# Recognition of a YbaB/EbfC Family Protein by a Helical Minibinder

The target was a YbaB/EbfC DNA-binding family protein from Tsukamurella.

Target sequence: MSAEMDRIEARVVHQLGVMRTASEDLDEVRVTVSSPDGSVRVELDGVCALVGLTLTPAALRLDGAVLGRRIVDTCAVAAREVAARRGAVMERFHTDFAEPGSESPVRASNF

Starting binder sequence: VSASNKAIIISLIKEFAKVAPDDDAEEVADELEANGEDMTPEELRRLIRRLRDSAGDNDKARELADFILKII

Modelled complex:
């Protein structure tokens, strides 16, 4: 196997490790948001699937249209937070992907 | 899909084609080189699924495709 092929394979192995870390971090994204009045609480996972919904007695006294809009608005806030958390994971991924073979602090080594 | 994510996706596939040179990986890399900057997220997903479906015993290609699908 050529020395050039060995160097390419080492870079790919490192990049796969960085990918695995980012994949795990994305899988762990969970967001919980309450409406401003606290009547509705939603929980989204990292792909914005609704995995939790809590309605207080105050929410149950709302007109159906008002409650529906509040749920939708609360989910929209949660979805923006999911996107922000995914963005933070991806920003770290871009940094780690650009620094091949580094296992020390965030600064690249010039050995 | 952000612009930086798309660029990283293209770069990952091109690097991967260098170590797992089969006809499907080279074809995907060629399509990305020719059209990648202009691909929609949906077009990119179809391309990546093709790479994953053709991976066979290539666990690294399958893992790469799965990660790319997660971030598109």
């Amino acid at each position: 196997m050529s020395a050039e092929m060995d160097r390419i394979e080492a870079r790919v192995v490192h990049q796969l490790g960085v990918m695995r870390t980012a994949s795990e971090d994305l899988d762990e994204v969970r967001v919980t948001v309450s409406s401003p009045d606290g009547s509705v609480r939603v929980e989204l996972d990292g792909v914005c699937a609704l995995v939790g919904l809590t309605l207080t007695p105050a929410a149950l006294r709302l007109d159906g249209a008002v409650l529906g809009r509040r749920i939708v608005d609360t989910c929209a806030v949660a979805a923006r937070e999911v996107a922000a958390r995914r963005g933070a994971v991806m920003e770290r991924f871009h940094t780690d992907f650009a620094e091949p073979g580094s296992e020390s602090p965030v600064r690249a080594s010039n050995f | 899909v952000s612009a930086s994510n798309k660029a990283i996706i293209i770069s990952l596939i091109k690097e991967f084609a260098k170590v797992a040179p089969d006809d499907d990986a080279e074809e995907v890399a060629d399509e990305l080189e020719a059209n990648g900057e202009d691909m929609t997220p949906e077009e990119l997903r179809r391309l990546i699924r093709r790479l994953r479906d053709s991976a066979g015993d290539n666990d690294k290609a399958r893992e790469l495709a799965d990660f790319i699908l997660k971030i598109i």

All structures and binding outcomes described here were predicted by computation, not measured.

## The aromatic contact and the start of helix 1

The first mutant, F67W, ranked far worse than the starting design. On binder helix 4, Phe67 had nestled among target Met19, Ala22, Ser23 and Phe93. With tryptophan there, no reliable binding mode emerged, suggesting that this largely nonpolar site could not accommodate the bulkier double ring. The starting design remained the current lead, to be replaced only by a mutant that outranked it.

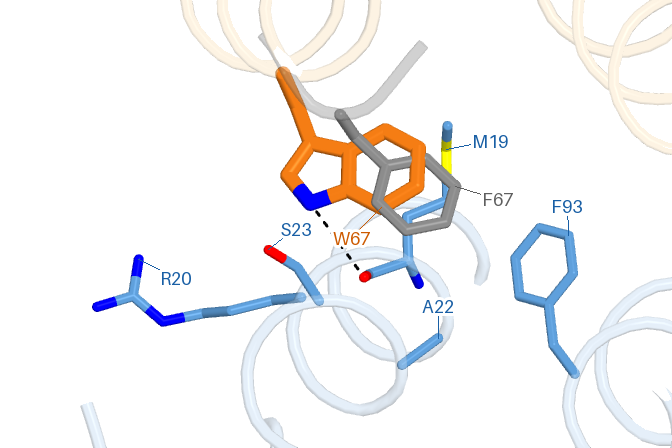
F67W, with the old side chain in gray, the new in orange, and target Met19, Arg20, Ala22, Ser23 and Phe93 in blue. Only one of the repeated predictions is pictured each time, with dashes for its possible hydrogen bonds; some don't hold up in repeat predictions, and the text doesn't count them.

N5L, early in binder helix 1, left the ranking about where it was. Asn5 had formed a hydrogen bond with target His94, whereas leucine found no lasting partner. That bond apparently contributed little, and the substitution was not kept.

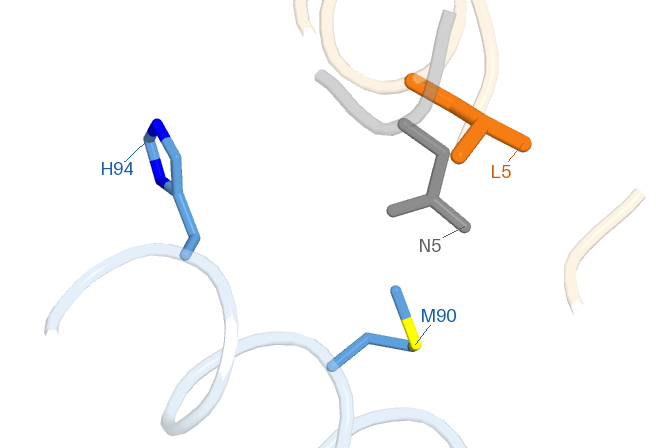
N5L beside target Met90 and His94.

## Helix 4 and its polar flanks

The combination of K60R, E63D, F67N and I71G was a poorer predicted binder than the current lead. Along binder helix 4, Lys60 had rested against target Leu16, Glu63 had paired with target Arg20, and Ile71 had touched target Met90. The mutant could not be placed with confidence. Removing the Phe67 ring and the Ile71 side chain probably cost nonpolar packing, and the shorter aspartate may have reached Arg20 less easily, but these effects could not be separated.

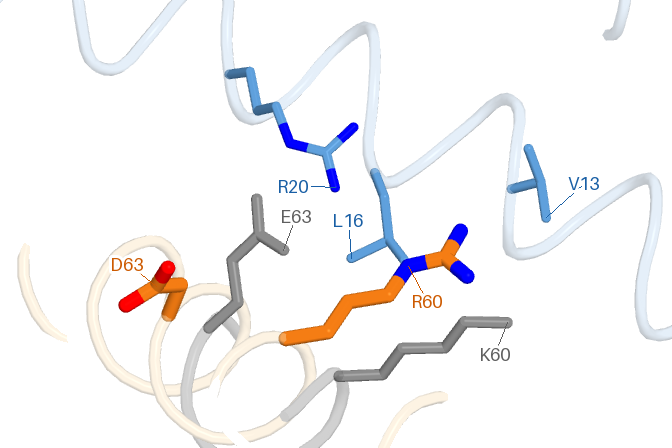
K60R and E63D, overlaid on the earlier pose, near target Val13, Leu16 and Arg20.

F67Y with K70S was strongly disfavored by the calculation. Binder Lys70 had lain along target Leu26, with a hydrogen bond to Ser23, a salt bridge to Asp27 and a backbone hydrogen bond with Arg86. Serine was presumably too short to span these partners and lacked the charge, while tyrosine brought a hydroxyl into the nonpolar surroundings of position 67. Either change could explain why no convincing complex formed.

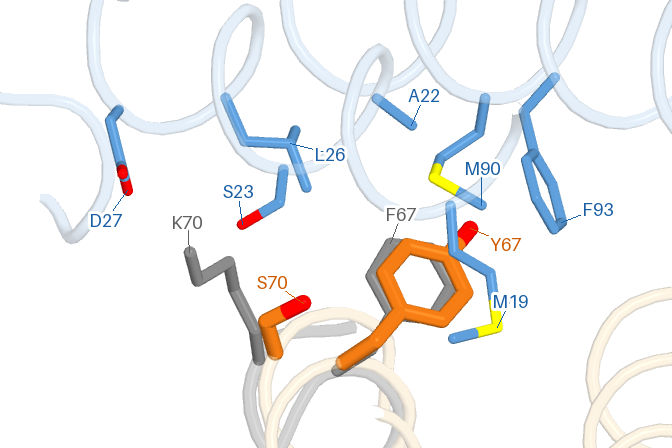
F67Y and K70S, superimposed on the earlier pose, with target residues including Ser23, Leu26, Asp27 and Phe93.

## Helix 1 and the charged pairs

A mutant bearing I8M, E15I, K60L and I71R ranked far worse. Binder Ile8 had leaned on target Phe93, His94 and Phe97, and binder Glu15 had formed a salt bridge with target Arg11. The substitutions removed that acid and put a charge where Ile71 had met target Met90, a plausible mismatch. The new pose was too uncertain to show which change mattered.

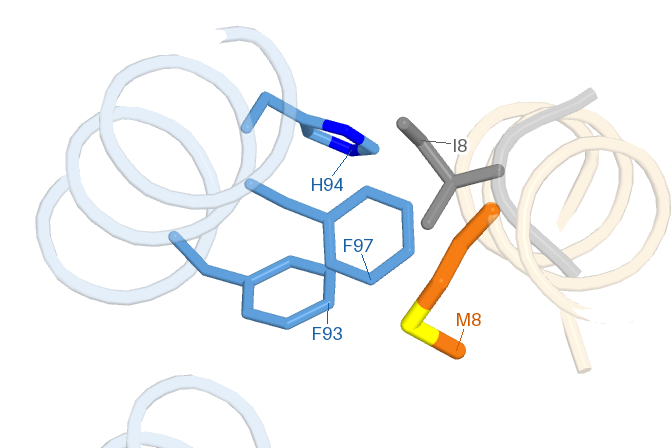
I8M against target Phe93, His94 and Phe97.

V19I ranked better and became the current lead. Valine at this helix 1 position had contacted target Ile8, Glu9 and Val12, whereas isoleucine retained only Val12. Its extra carbon may have improved the local nonpolar fit, but the contacts alone did not account for the gain.

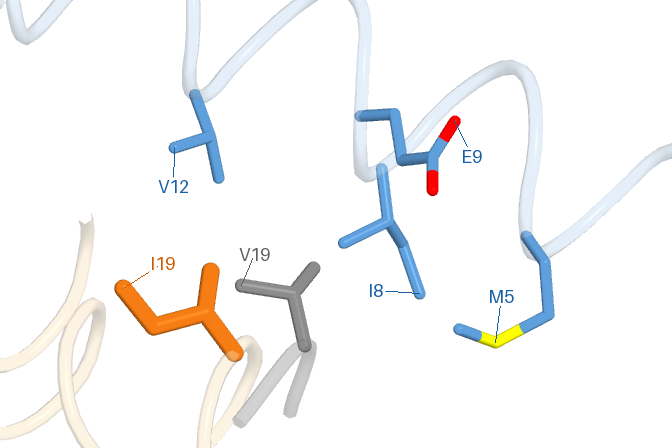
V19I near target Met5, Ile8, Glu9 and Val12.

Together, I8P, L12E, K18D and K60R were disfavored relative to the new lead. In that lead, binder Ile8 had touched target Phe93 and His94, and binder Leu12 had touched Phe97. Proline tends to disrupt helices, and glutamate is a poor partner for an aromatic face, which may explain the lack of a dependable pose. Any relief of repulsion between binder Lys18 and target Arg11 was evidently insufficient.

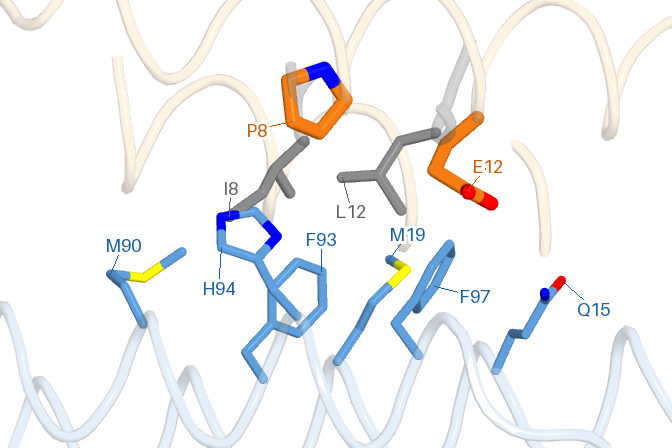
L12E and I8P with target residues including Met19, Phe93, His94 and Phe97.

Pairing E15A with E63K gave a much poorer predicted binder, with no well-defined placement. Both acids had formed salt bridges, binder Glu15 with target Arg11 and binder Glu63 with target Arg20. Alanine removed the first pairing, and lysine probably turned the second into a repulsion, although neither was tested alone.

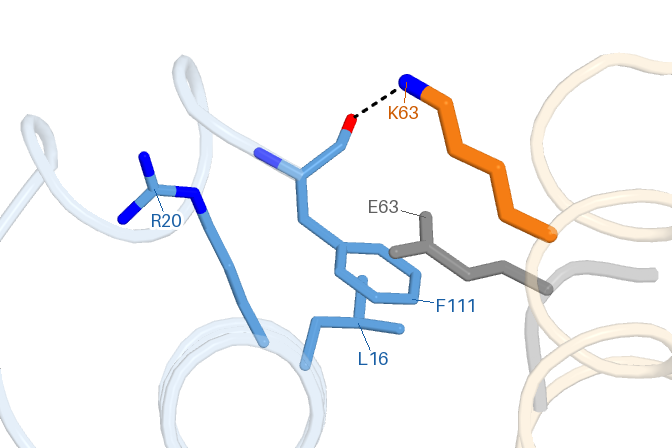
E63K alongside target Leu16, Arg20 and Phe111.

The double mutant N5M and I8K ranked far below the current lead. Binder Asn5 had by then only grazed target Met90, while binder Ile8 lay against Phe93 and His94. No trustworthy complex was obtained. The cost of burying a lysine charge at that patch offered one explanation, though the methionine may have contributed.

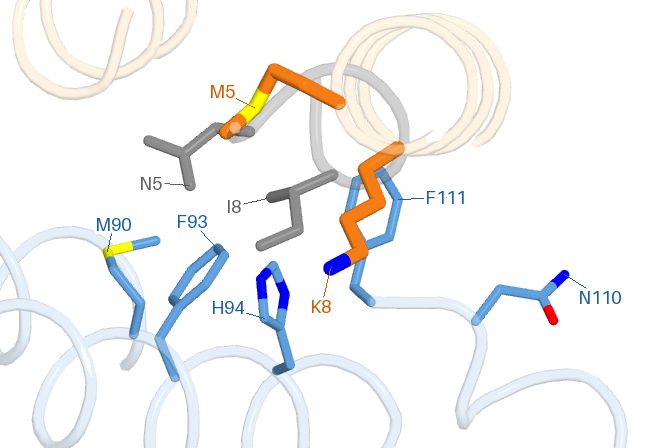
I8K and N5M near target Met90, Phe93, His94, Asn110 and Phe111.

## The surface around target Gln15 and Met19

E15Y with K60F produced a far better predicted binder, and both were carried forward. Binder Tyr15 gave up the salt bridge to target Arg11, instead hydrogen bonding to Gln15 and lying against Gln15 and Phe97. Where binder Lys60 had met only target Leu16, phenylalanine covered Val12, Gln15, Leu16 and Met19.

The binder also shifted: its Leu12 gained target Phe93, its Lys18 left the like charge of target Arg11, and its Ile19 lost target Val12. Broader packing by the two rings was a plausible source of the improvement, but neither could be credited alone.

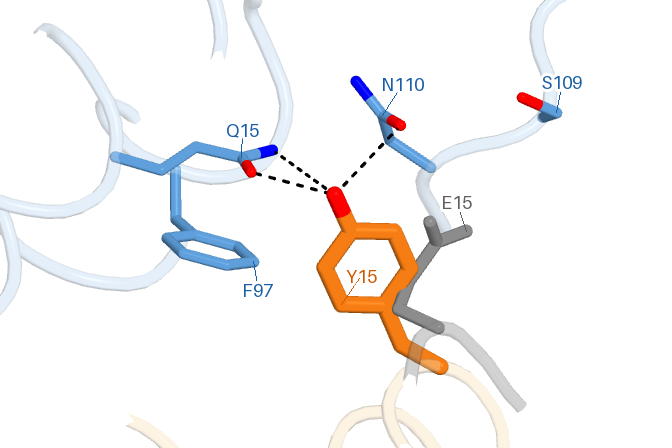
E15Y, with the old binder overlaid on the new pose, beside target Gln15, Phe97, Ser109 and Asn110.

Introducing L12R, Y15I, L64G and F67A made the ranking much worse. Binder Leu12 had contacted target Phe93, Phe97 and Phe111, while binder Leu64 and Phe67 had shared target Met19. The mutant put a charge into the aromatic cluster, removed the Tyr15 hydroxyl and stripped packing from Met19. Together these changes probably left too little complementary surface to define a pose.

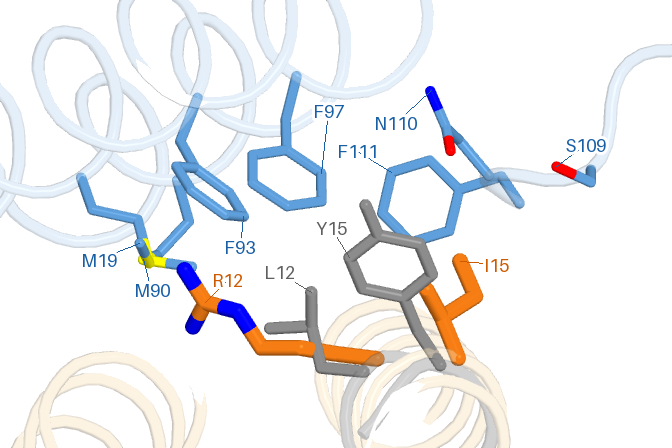
L12R and Y15I, laid onto the earlier pose, with target residues including Met19, Phe93, Phe97 and Phe111.

K6M, S11A, Y15L and L64V together ranked about level with the current lead and were not adopted. Binder position 6 stayed out of contact, position 11 exchanged target Phe111 for Phe97, and Val64 still reached target Met19. Binder Leu15 lacked the tyrosine's hydrogen bond but fitted against target Val12, Gln15 and Phe97.

As the pose moved, binder Ile19 picked up target Val12 and Leu16, binder Phe60 lost both along with Gln15, and binder Lys18 again approached target Arg11. Gains and losses appeared to cancel.

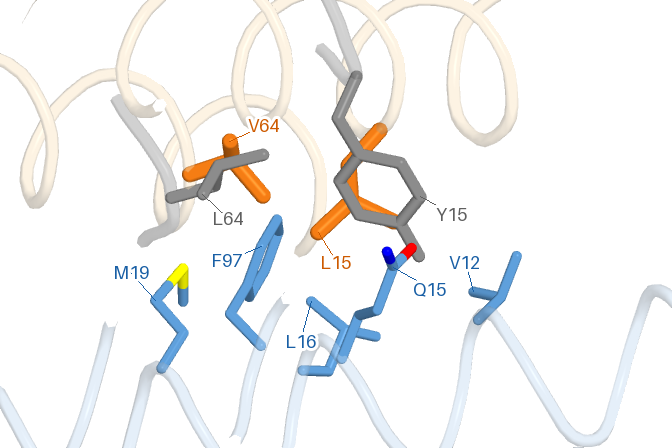
Y15L and L64V, with the old binder superimposed on the new pose, near target Val12, Gln15, Leu16, Met19 and Phe97.

The mutant combining I8A, D24E, F60E and L64T was favored by the calculation and became the current lead. Binder Ala8 kept target Phe93 but lost His94, Glu60 touched only target Leu16, and Thr64 preserved the contact with target Met19. Position 24, on binder helix 2, had no stable partner before or after.

In the adjusted pose, binder Ser11 reached target Phe97 and binder Leu12 reached Met19. The Tyr15 hydrogen bond moved from target Gln15 to the backbone of Val12, while binder Glu63 and Lys70 gave up packing against target Leu16 and Ser23, respectively. Smaller side chains may have let the helices settle more favorably, but no single cause was isolated.

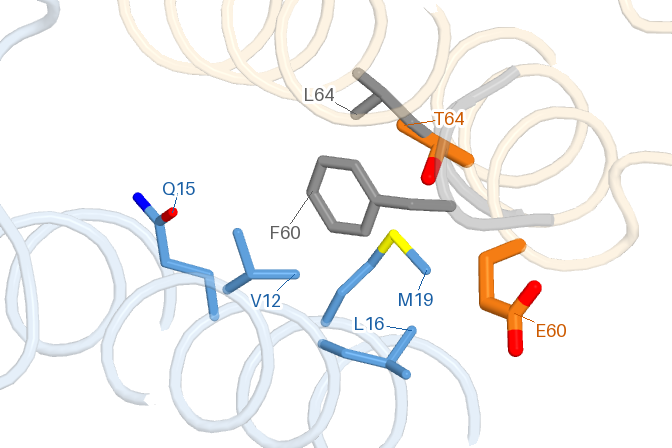
F60E and L64T facing target Val12, Gln15, Leu16 and Met19.

## The site beside target Phe93 and the interface rim

F67Y, this time alone, ranked far worse than the current lead. Binder Phe67 had been surrounded by target Met19, Ala22, Ser23, Leu26 and Phe93, and adding one hydroxyl left the binder without a credible placement. The site seemed to offer neither the room nor a suitable hydrogen-bond partner for that group.

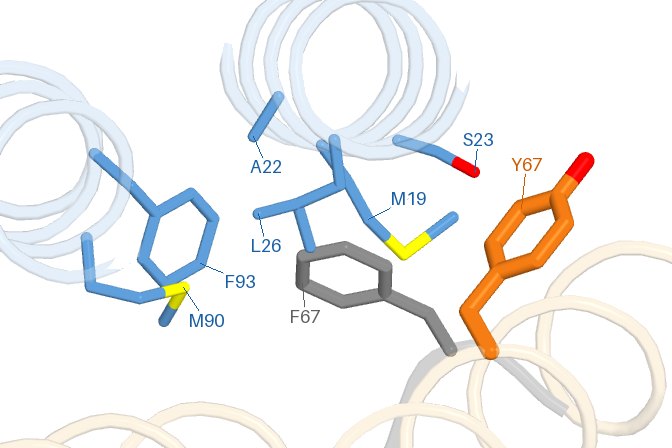
F67Y, overlaid on the earlier pose, among target Met19, Ala22, Ser23, Leu26, Met90 and Phe93.

With A8F, S11K, Y15H and E63I, the design was strongly disfavored, although it still docked in an altered pose. Binder Phe8 covered target Phe93 and His94 and, like Lys11 and His15, touched target Phe111. His15 hydrogen bonded to target Gln15 but lacked the tyrosine's contacts with Val12 and Phe97. Binder Ile63 met target Leu16 and Met19 without the Arg20 salt bridge.

Elsewhere, binder Leu12 lost target Phe93, and binder Lys18 lost Val12 and Gln15. New packing, including binder Phe16 against target Met19, apparently did not compensate.

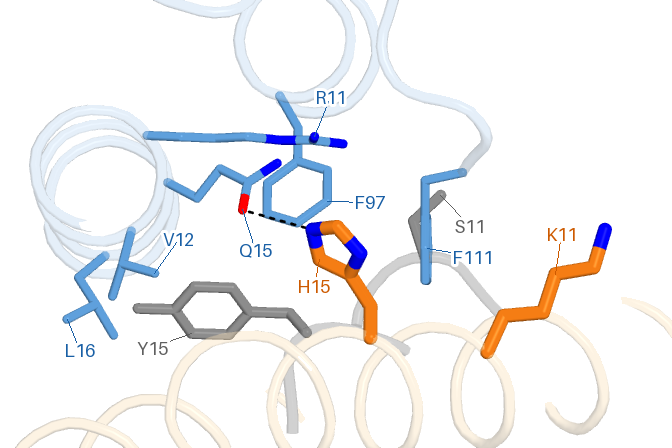
Y15H and S11K with target Arg11, Val12, Gln15, Leu16, Phe97 and Phe111.

A7E plus F67N yielded a much poorer predicted binder whose position was uncertain. Binder Ala7 had only brushed target His94, whereas Phe67 had filled the site between target Met19 and Phe93. Exchanging that ring for a small polar amide was the likelier cause, although the added acid could not be excluded.

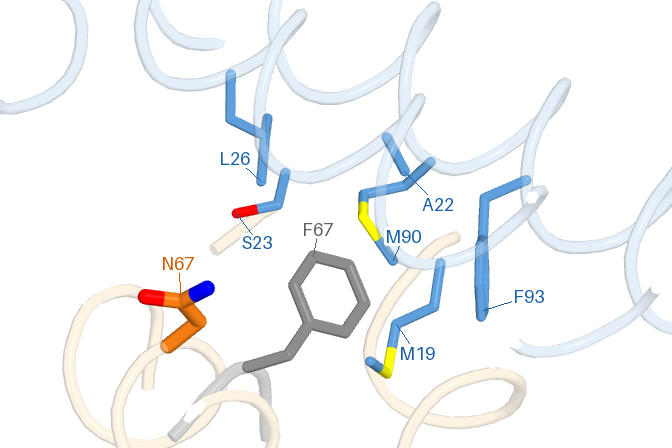
F67N, superimposed on the earlier pose, with target Met19, Ala22, Ser23, Leu26, Met90 and Phe93.

S4G made no appreciable difference to the ranking and was not retained. Neither serine nor glycine at this early helix 1 position engaged the target consistently, so there was probably little to gain or lose.

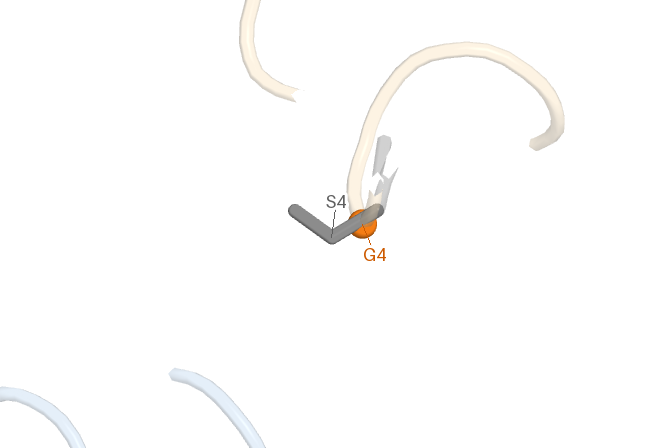
S4G, with no target residue near enough to be drawn.

The set K14W, Y15A, E63F and F67M ranked far worse and gave no secure binding mode. Binder Lys14 had lacked a regular partner, but the other substitutions removed the Tyr15 ring and hydroxyl, the acid paired with target Arg20, and the ring beside target Phe93. Flexible methionine may have been a poor stand-in for phenylalanine, though the simultaneous losses obscured its share.

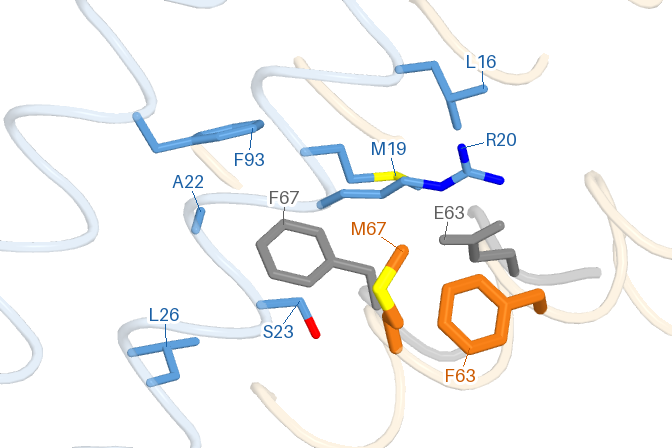
F67M and E63F, laid onto the earlier pose, near target residues including Met19, Arg20, Leu26 and Phe93.

## The interface as a whole

The best design carried I8A, E15Y, V19I, D24E, K60E and L64T relative to the start. It ranked far better than the starting design, and its interface was predicted with confidence.

Final binder sequence: VSASNKAAIISLIKYFAKIAPDDEAEEVADELEANGEDMTPEELRRLIRRLRDSAGDNDEARETADFILKII

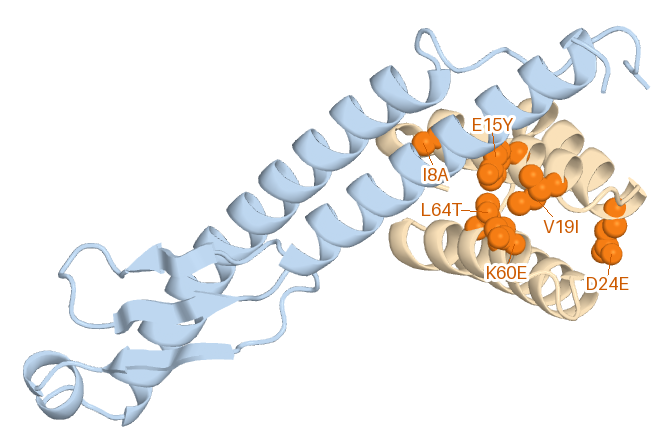
The final complex, with the target pale blue, the binder pale orange and side chains that differ from the start as orange spheres.

The predictions favored a binder that covered target Met19, Phe93 and Phe97 with phenylalanine at position 67 and leucine at 12, with Ile71 against target Met90. Around this core, the preferred designs kept binder Glu63 opposite target Arg20 and binder Lys70 opposite Asp27. Of these positions, only 67 was varied alone.

Near target Val12 and Gln15, the calculation preferred isoleucine to valine at binder position 19 and favored designs with a sizeable uncharged residue at 15, either tyrosine or, in one combination, leucine. Small side chains sufficed at binder positions 8 and 64, position 60 did not need a ring, and positions 4 and 5 tolerated the changes tried.

The clearest changes to avoid were enlarging Phe67 or adding a hydroxyl to it. Combinations that removed its ring, placed charges at binder positions 8, 12 or 71, or replaced Glu63 were also consistently disfavored.